Student: The target is a DUF1858 domain-containing protein: MAEKKITKDMTISEVLNKYPETILVFSKFNIGCAGCFAAAFEKIEDIARVHGTDVKELLKELNDIIKKKK

The starting antibody Fv, with heavy (HC) and light (LC) chains each numbered sequentially, is: VH: EVQLVESGGGLVQPGGSLRLSCAASGFDFGLYWIHWVRQAPGKGLEWVASIVPAIGETSYADSVKGRFTISADTSKNTAYLQMNSLRAEDTAVYYCARQDYGGDSPSGGGDPLLSYWGQGTLVTVSS VL: DIQMTQSPSSLSASVGDRVTITCRASQSIRNALAWYQQKPGKAPKLLIYSASRLASGVPSRFSGSRSGTDFTLTISSLQPEDFATYYCQQIYTSVWTFGQGTKVEIK

This is the structural model for those sequences.
Amino acid sequence: MAEKKITKDMTISEVLNKYPETILVFSKFNIGCAGCFAAAFEKIEDIARVHGTDVKELLKELNDIIKKKK
Amino acid sequence: EVQLVESGGGLVQPGGSLRLSCAASGFDFGLYWIHWVRQAPGKGLEWVASIVPAIGETSYADSVKGRFTISADTSKNTAYLQMNSLRAEDTAVYYCARQDYGGDSPSGGGDPLLSYWGQGTLVTVSS
Amino acid sequence: DIQMTQSPSSLSASVGDRVTITCRASQSIRNALAWYQQKPGKAPKLLIYSASRLASGVPSRFSGSRSGTDFTLTISSLQPEDFATYYCQQIYTSVWTFGQGTKVEIK
């Protein structure tokens, strides 16, 4: 069965809490204030839209990094 | 267990320099915001600077911009605060703290939090 | 920068008293406020986050609330171990600021 995946409906803080390595991906996509309150409750899809980032690309990178990190 | 241990404090004259260290253990050091927070004797807390060691992203309080530099060495799991052009008002206990995204949330996430603090190191700037 | 104005700066109270401390932000910070407890010679300890949520291991006599830019920390029945200094902190921007602190002393 596939590992639990990061989805567009998850918040940034939810993802970072479960998968700290994802800060590297958010940084790569210039999602800077990932630790501030404004980002903490924003969904991945909403933050991607605000930053002009392709949500499919972001989700792919997020799910790839957690697959490789053990 | 998460541990943060500050060192490098001491007595220094105004205009002098000092380098503080924050040795970290028990977590993946490069992936978390590390903060310096200071407290002047008998006064409140003042945030100073922060860094994400693996990516080098930093932030500074206006009171220290241009004089202090935060840095990190991921191979040593250590953050540093280089303090130059020190003034009497920089006298304080300097704490190192790790940011966490913890807390009980229905979605499993929470606010950025300073959940882990070191013991502090005293810097005294005096003639 | 967002200024956090905390009041009172100190208070004296007896065990069993209800204690209320307030913190006002200079602009909207939504719920991005934390409360810390600090005892002499010790690092601060997180009590409340998101304005009203208790951190792990914090007794239920502590509570927090928000009304606009005004935030309140309440201790419903003061215990001997609660004599300490309390700080609020805004975490809304990447430039964090603390209130000046409220010292709670034994009467």

Tutor: All structures and effects on binding here are a prediction model's presumably reasonable guesses, not measurements.

Student: The first design is LC R30G, where LC Arg30 has no steady target contact. Is it an improvement over the start?

Tutor: Yes, a predicted improvement, and it becomes the running best. LC Gly30 makes no steady contact either, so the contacts don't explain the gain.

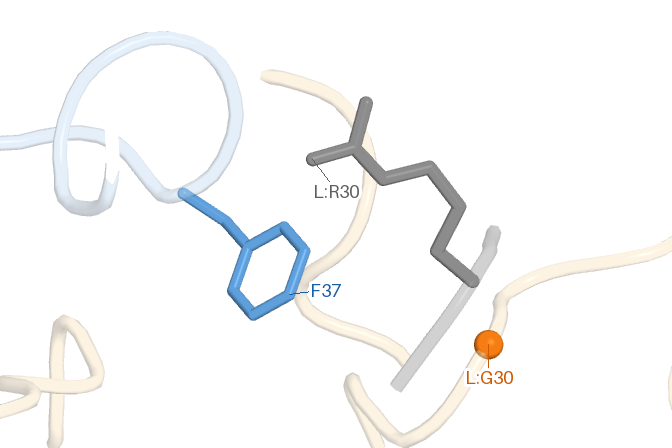
LC R30G is shown with target Phe37, with the old side chain in gray, the new residue in orange and the target in blue. Only one of the repeated predictions is pictured each time, with dashes for its possible hydrogen bonds; the description keeps to bonds found in a majority of the models.

Student: HC Gly108 grazes target Ser13 and Glu14. Is HC G108L expected to increase affinity over the running best?

Tutor: No, a decrease is expected, so the glycine stays. Leucine only brushes target Thr11 and Glu14, and may cost the loop flexibility without finding a hydrophobic partner.

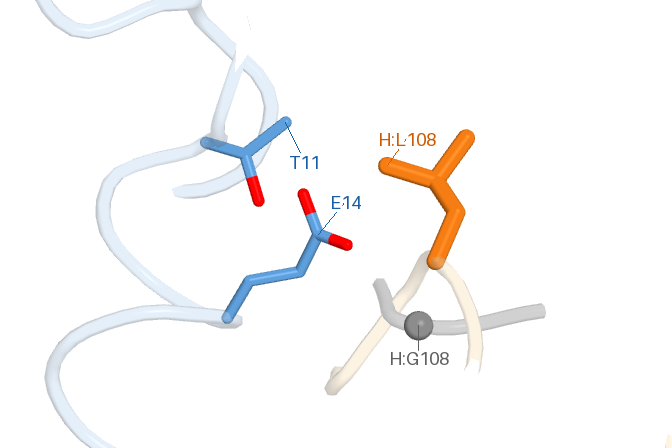
HC G108L is shown with target Thr11 and Glu14.

Student: HC Glu57 lightly touches target Gly32 and Cys33. Does HC E57V make a weaker binder?

Tutor: Yes, it is predicted to be weaker and is dropped. Valine just reaches target Ser27, while HC Ile55 stops packing there. The branched side chain may disturb how this loop sits.

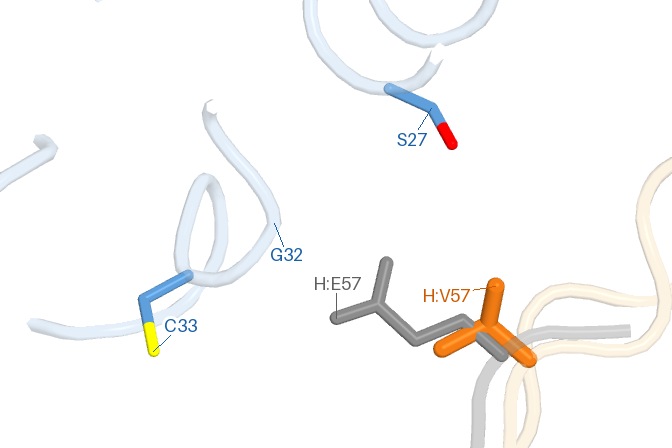
HC E57V is shown with target Ser27, Gly32 and Cys33.

Student: HC Leu31 rests against target Pro20, Glu21, Ile23 and Leu24. Suppose HC L31I were introduced. What would happen?

Tutor: Predicted binding weakens greatly, so leucine stays. Isoleucine loses target Ile23 while keeping the others. It matches leucine in size but branches nearer the backbone, which suggests that shape matters against this helix.

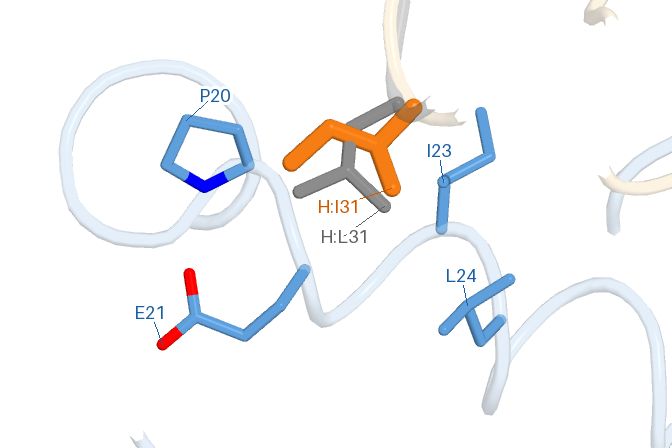
HC L31I is shown with target Pro20, Glu21, Ile23 and Leu24.

Student: HC Gly102 skims target Asn17, and HC Asp111 skims target Phe37 and Phe41. Is HC G102D/D111S an improvement?

Tutor: No, it is a predicted step backward and is set aside. HC Ser111 packs against target Phe37, while HC Asp102 still only skims Asn17. Losing a flexible glycine could outweigh the packing, but neither replacement is isolated.

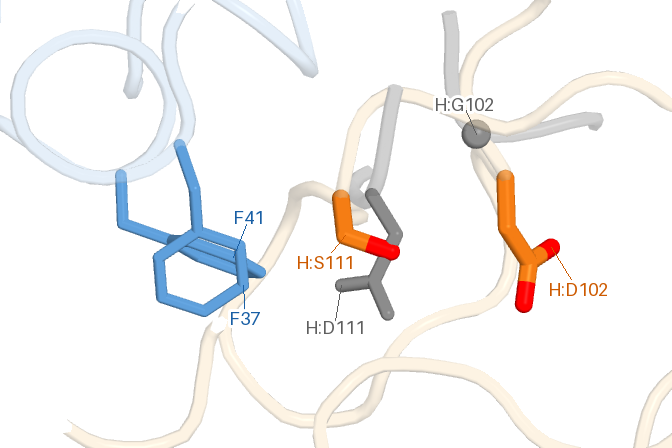
HC G102D/D111S is shown with target Phe37 and Phe41.

Student: HC Asp111 has those same light contacts, and LC Trp96 has no steady ones. Is HC D111G with LC W96P expected to increase affinity?

Tutor: No, a decrease is expected, and the running best stands. Neither new residue holds a target contact, although LC Ser94 now packs against target Gly35. The contacts leave the loss unexplained.

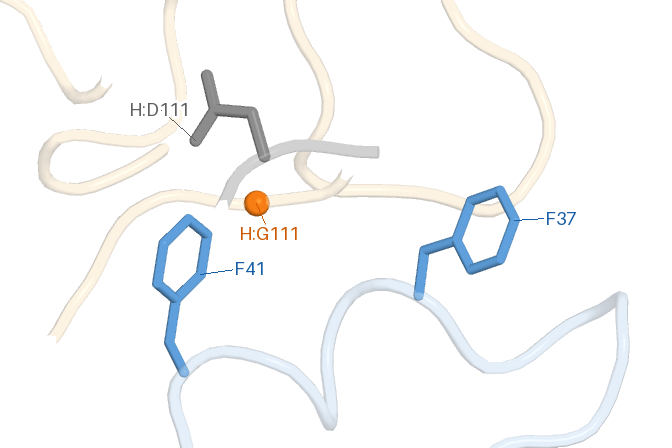
HC D111G is shown with target Phe37 and Phe41.

Student: HC Leu31 lies on the helix around target Ile23, and HC Pro112 on target Cys36 and Phe37. Does HC L31V/P112T weaken binding?

Tutor: Yes, in the prediction, so neither is kept. HC Val31 retains leucine's partners, while HC Thr112 keeps target Phe37 but loses Cys36. Valine may fit less snugly, or threonine may be too polar for that hydrophobic spot.

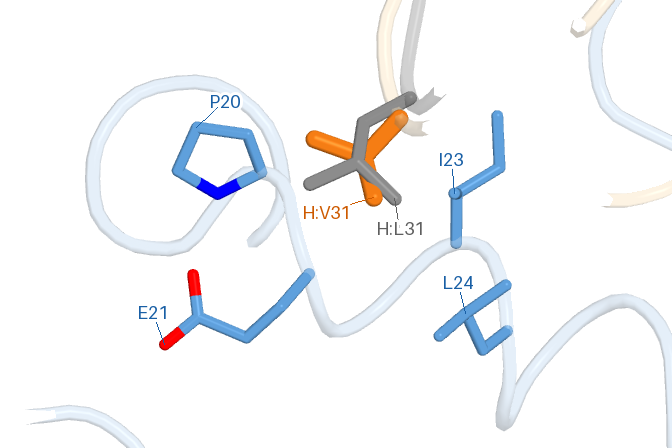
HC L31V is shown with target Pro20, Glu21, Ile23 and Leu24.

Student: Suppose HC L31A, at that same helix contact, came with LC Y92I, where the tyrosine leans on target Phe37. What then?

Tutor: Binding is expected to weaken greatly, and both are discarded. HC Ala31 reaches only target Pro20, and LC Ile92 merely grazes target Cys36, Phe37 and Ala38. Lost packing at either site could contribute.

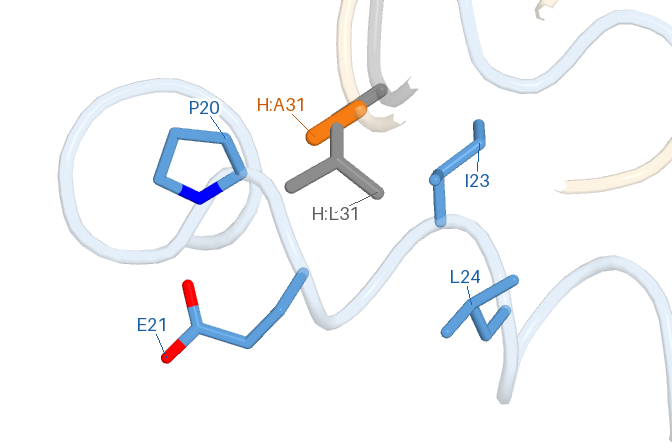
HC L31A is shown with target Pro20, Glu21, Ile23 and Leu24.

Student: HC Trp33 brushes target Ile23, Gly32 and Gly35, and LC Ser94 brushes target Cys33. Is HC W33E with LC S94F an improvement?

Tutor: No, it is modelled as a step backward and is dropped. LC Phe94 settles against target Cys33, but HC Glu33 has no steady contact. Trading a broad ring for a charge may cost more than the phenylalanine adds.

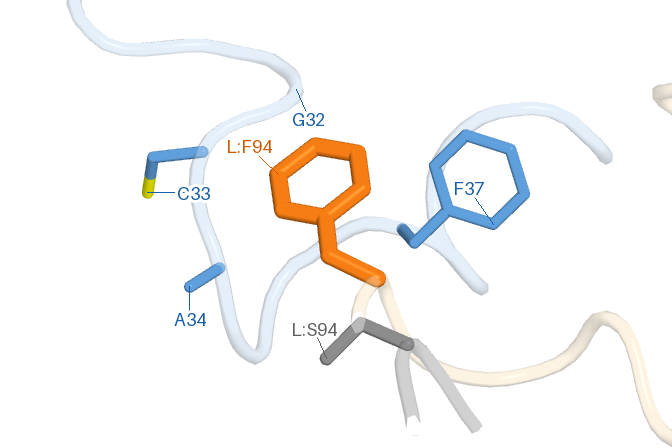
LC S94F is shown with target Gly32, Cys33, Ala34 and Phe37.

Student: HC Leu31 sits on its helix patch and HC Ile55 on target Ser27. LC Ala32 packs against target Phe37, which LC Ile91 grazes. Is HC L31F/I55L with LC A32G/I91L expected to increase affinity?

Tutor: No, a decrease is expected, so nothing carries forward. HC Phe31 keeps the same partners, and HC Leu55 adds target Leu24. LC Gly32 loses its contact, and LC Leu91 only skims target Gly35 and Phe37. The missing alanine methyl or the bulkier ring could be responsible, but the effects can't be separated.

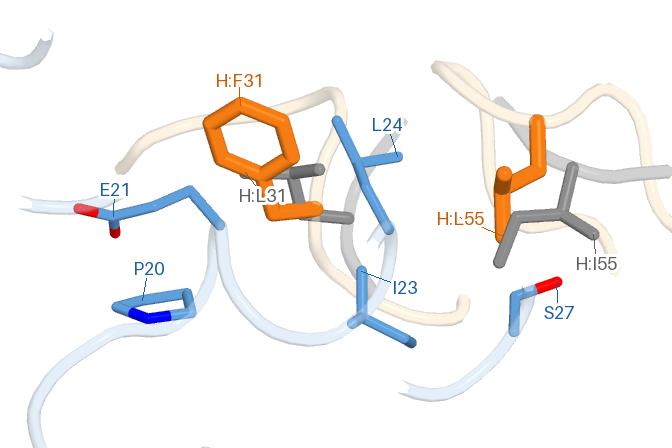
HC L31F/I55L is shown with target Pro20, Glu21, Ile23, Leu24 and Ser27.

Student: HC Tyr32 joins HC Leu31 on that helix, resting on target Pro20. Does HC L31P/Y32H make a weaker binder?

Tutor: Yes, weaker as computed, and the running best is unchanged. HC His32 keeps target Pro20, but HC Pro31 holds only Pro20 and Glu21. Losing the target's hydrophobic Ile23 and Leu24 is a plausible cause.

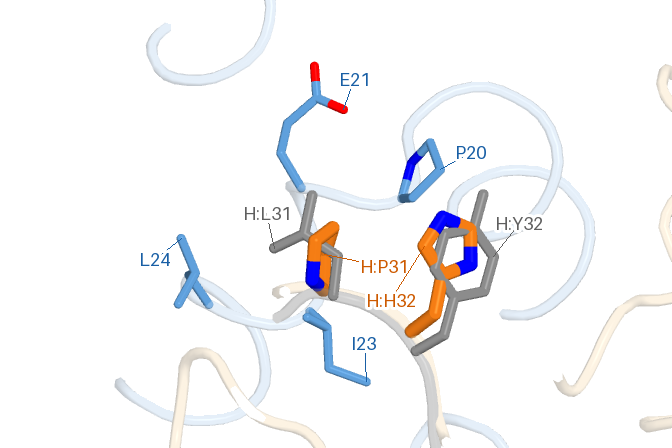
HC L31P/Y32H is shown with target Pro20, Glu21, Ile23 and Leu24.

Student: HC Tyr101 lies against target Leu16, Asn17 and Gly35, while LC Ser94 just reaches target Cys33. What would HC Y101S with LC S94G do?

Tutor: Predicted binding weakens greatly, so both are dropped. The modelled complex is too uncertain to read contacts from. Removing the large ring may remove an anchor, though the glycine could contribute too.

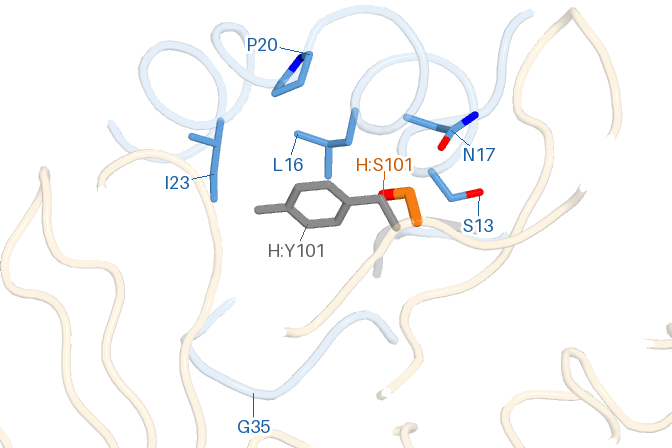
HC Y101S is shown with target Ser13, Leu16, Asn17, Pro20, Ile23 and Gly35.

Student: HC Asp111 grazes target Phe37 and Phe41, and HC Pro112 packs against target Cys36 and Phe37. LC Gly30 has no steady contact, and LC Ile91 brushes target Phe37. Is HC D111G/P112V with LC G30R/I91L an improvement?

Tutor: Yes, a predicted improvement and the new running best. The restored LC Arg30 forms a salt bridge with target Glu42, and LC Leu91 hydrogen-bonds to target Phe37, backbone to backbone. HC Gly111 takes over from HC Gly110 in making a backbone hydrogen bond to target Ser13. HC Val112 lightly touches target Cys36, Phe37 and Ala40, and HC Trp33 gains packing on target Gly35. Three of these residues also appear in less favored designs, so the benefit may depend on the combination.

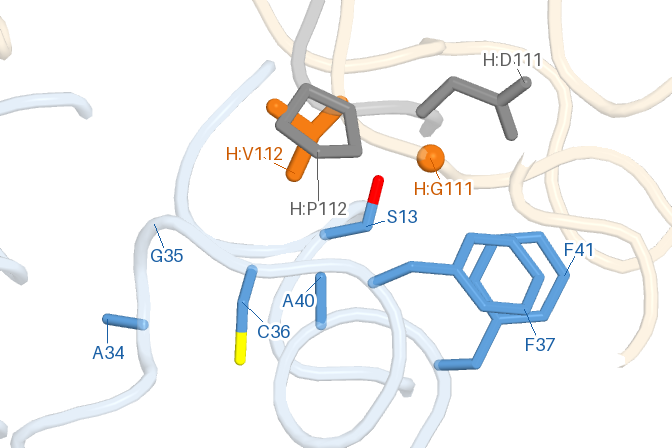
HC D111G/P112V is shown with target residues including Ser13, Cys36, Phe37, Ala40 and Phe41.

Student: HC Ala54 skims target Leu24, and HC Tyr101 now covers target Ser13, Leu16 and Asn17. Is HC A54R/Y101S expected to increase affinity?

Tutor: No, a decrease is expected, and neither is kept. HC Arg54 packs against target Leu24, but HC Ser101 loses target Ser13, and HC Val52 loses its packing on target Ile23. Serine probably cannot fill the tyrosine's space, though again it is not the only replacement.

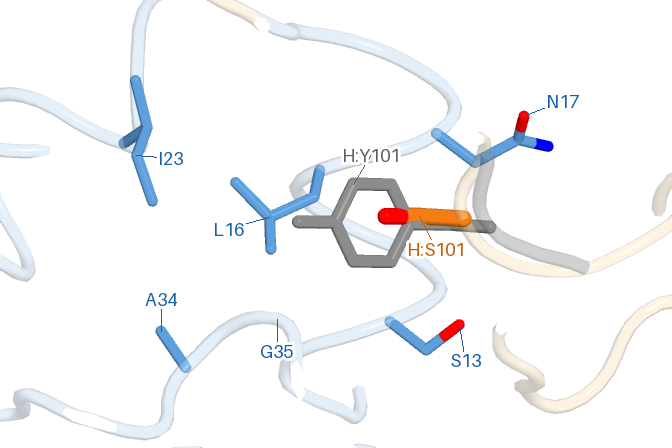
HC Y101S is shown with target Ser13, Leu16, Asn17, Ile23, Ala34 and Gly35.

Student: HC Val52 rests on target Ile23, and LC Thr93 grazes target Cys36. Does HC V52L with LC T93S make a weaker binder?

Tutor: Not weaker; it is predicted to be stronger and becomes the running best. HC Leu52 keeps target Ile23, LC Ser93 brushes target Gly35, and HC Tyr101 gains a backbone hydrogen bond to target Asn17. Packing is lost between HC Trp33 and target Gly35, and between HC Ile55 and target Ile23. The longer leucine may reseat nearby loops, but neither replacement can take sole credit.

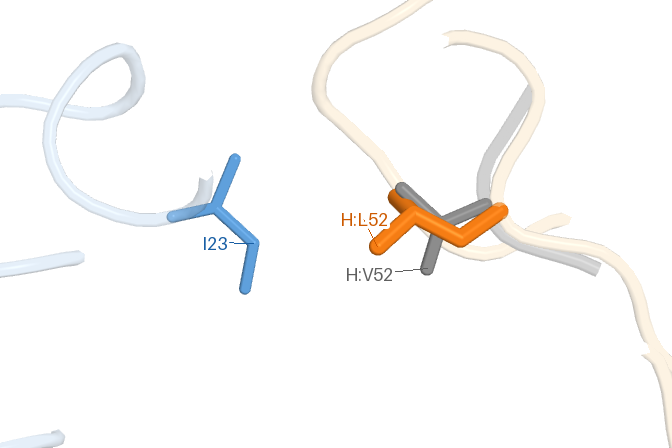
HC V52L is shown with target Ile23.

Student: LC Val95 has no steady contact, and LC Trp96 now skims target Gly35. Suppose LC V95P/W96P were introduced. What would happen?

Tutor: Binding is expected to improve, and both carry forward. LC Pro95 has no steady contact, LC Pro96 packs against target Phe37, and HC Asp28 gains a salt bridge to target Lys69. The prolines may stiffen the loop in a useful shape. LC W96P also appears in an earlier losing design, so context probably matters.

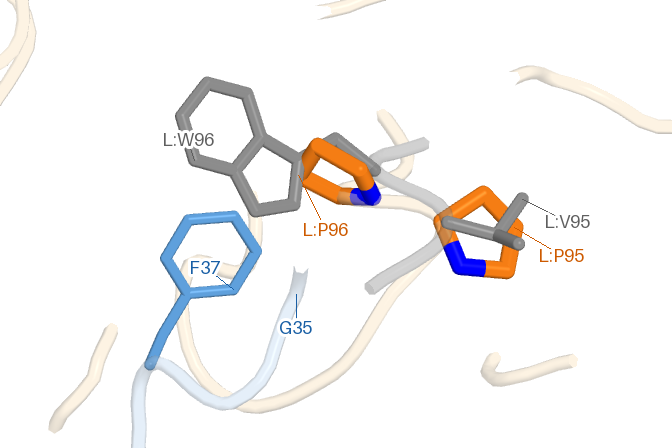
LC V95P/W96P is shown with target Gly35 and Phe37.

Student: HC D28Y replaces the aspartate paired with target Lys69. Is it an improvement over the running best?

Tutor: No, it is predicted to be on par, so the aspartate stays. HC Tyr28 has no steady contact, which suggests that the salt bridge adds little, as is common for charge pairs exposed to water.

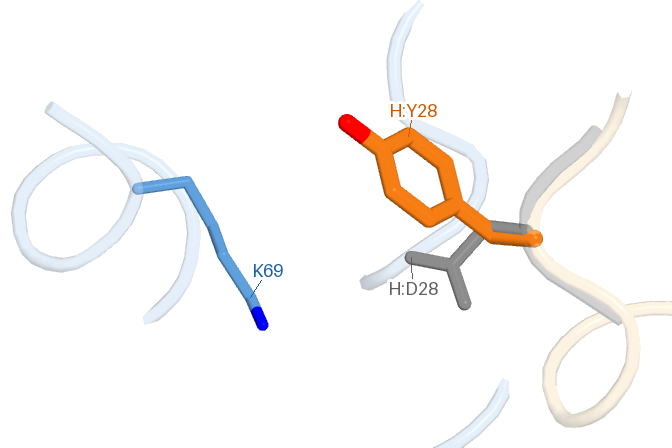
HC D28Y is shown with target Lys69.

Student: Which design is best overall?

Tutor: The one carrying HC V52L/D111G/P112V and LC I91L/T93S/V95P/W96P, with LC Arg30 restored. It is predicted to bind far better than the start, and its interface is modelled with confidence.

Its sequence is: VH: EVQLVESGGGLVQPGGSLRLSCAASGFDFGLYWIHWVRQAPGKGLEWVASILPAIGETSYADSVKGRFTISADTSKNTAYLQMNSLRAEDTAVYYCARQDYGGDSPSGGGGVLLSYWGQGTLVTVSS VL: DIQMTQSPSSLSASVGDRVTITCRASQSIRNALAWYQQKPGKAPKLLIYSASRLASGVPSRFSGSRSGTDFTLTISSLQPEDFATYYCQQLYSSPPTFGQGTKVEIK

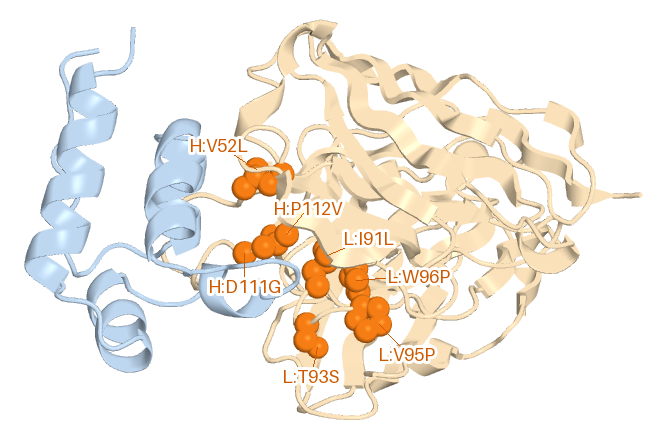
The final complex shows the target in pale blue and the binder in pale orange, with side chains that differ from the start as orange spheres.

Student: What does this target want from a binder?

Tutor: The predictions favor closely fitted hydrophobic side chains on two patches. On the target's helical surface from Ser13 to Leu24, HC Leu31 covers Pro20, Glu21, Ile23 and Leu24, supported by HC Tyr32, Leu52 and Ile55. The aromatic HC Tyr101 covers target Ser13, Leu16 and Asn17, while the backbones of HC Tyr101, Gly102 and Gly111 supply hydrogen bonds.

Around target Phe37, they favor compact nonpolar residues, HC Val112, LC Leu91 and LC Pro96, alongside HC His35 and Gln99. Nearby, LC Tyr92 meets target Ala38, LC Ala32 meets target Phe41, and HC Trp33 and Glu57 meet target Ala34. The retained replacements arrive in groups, so they are supported as combinations.

The predictions argue against isoleucine at HC 31, valine at HC 57 and leucine at HC 108. Every other design that replaces HC Leu31, or removes the ring from HC Trp33, HC Tyr101 or LC Tyr92, also fares worse, though always with accompanying replacements. Salt bridges look less decisive: the one to target Lys69 appears dispensable, and the value of the one to target Glu42 is never isolated.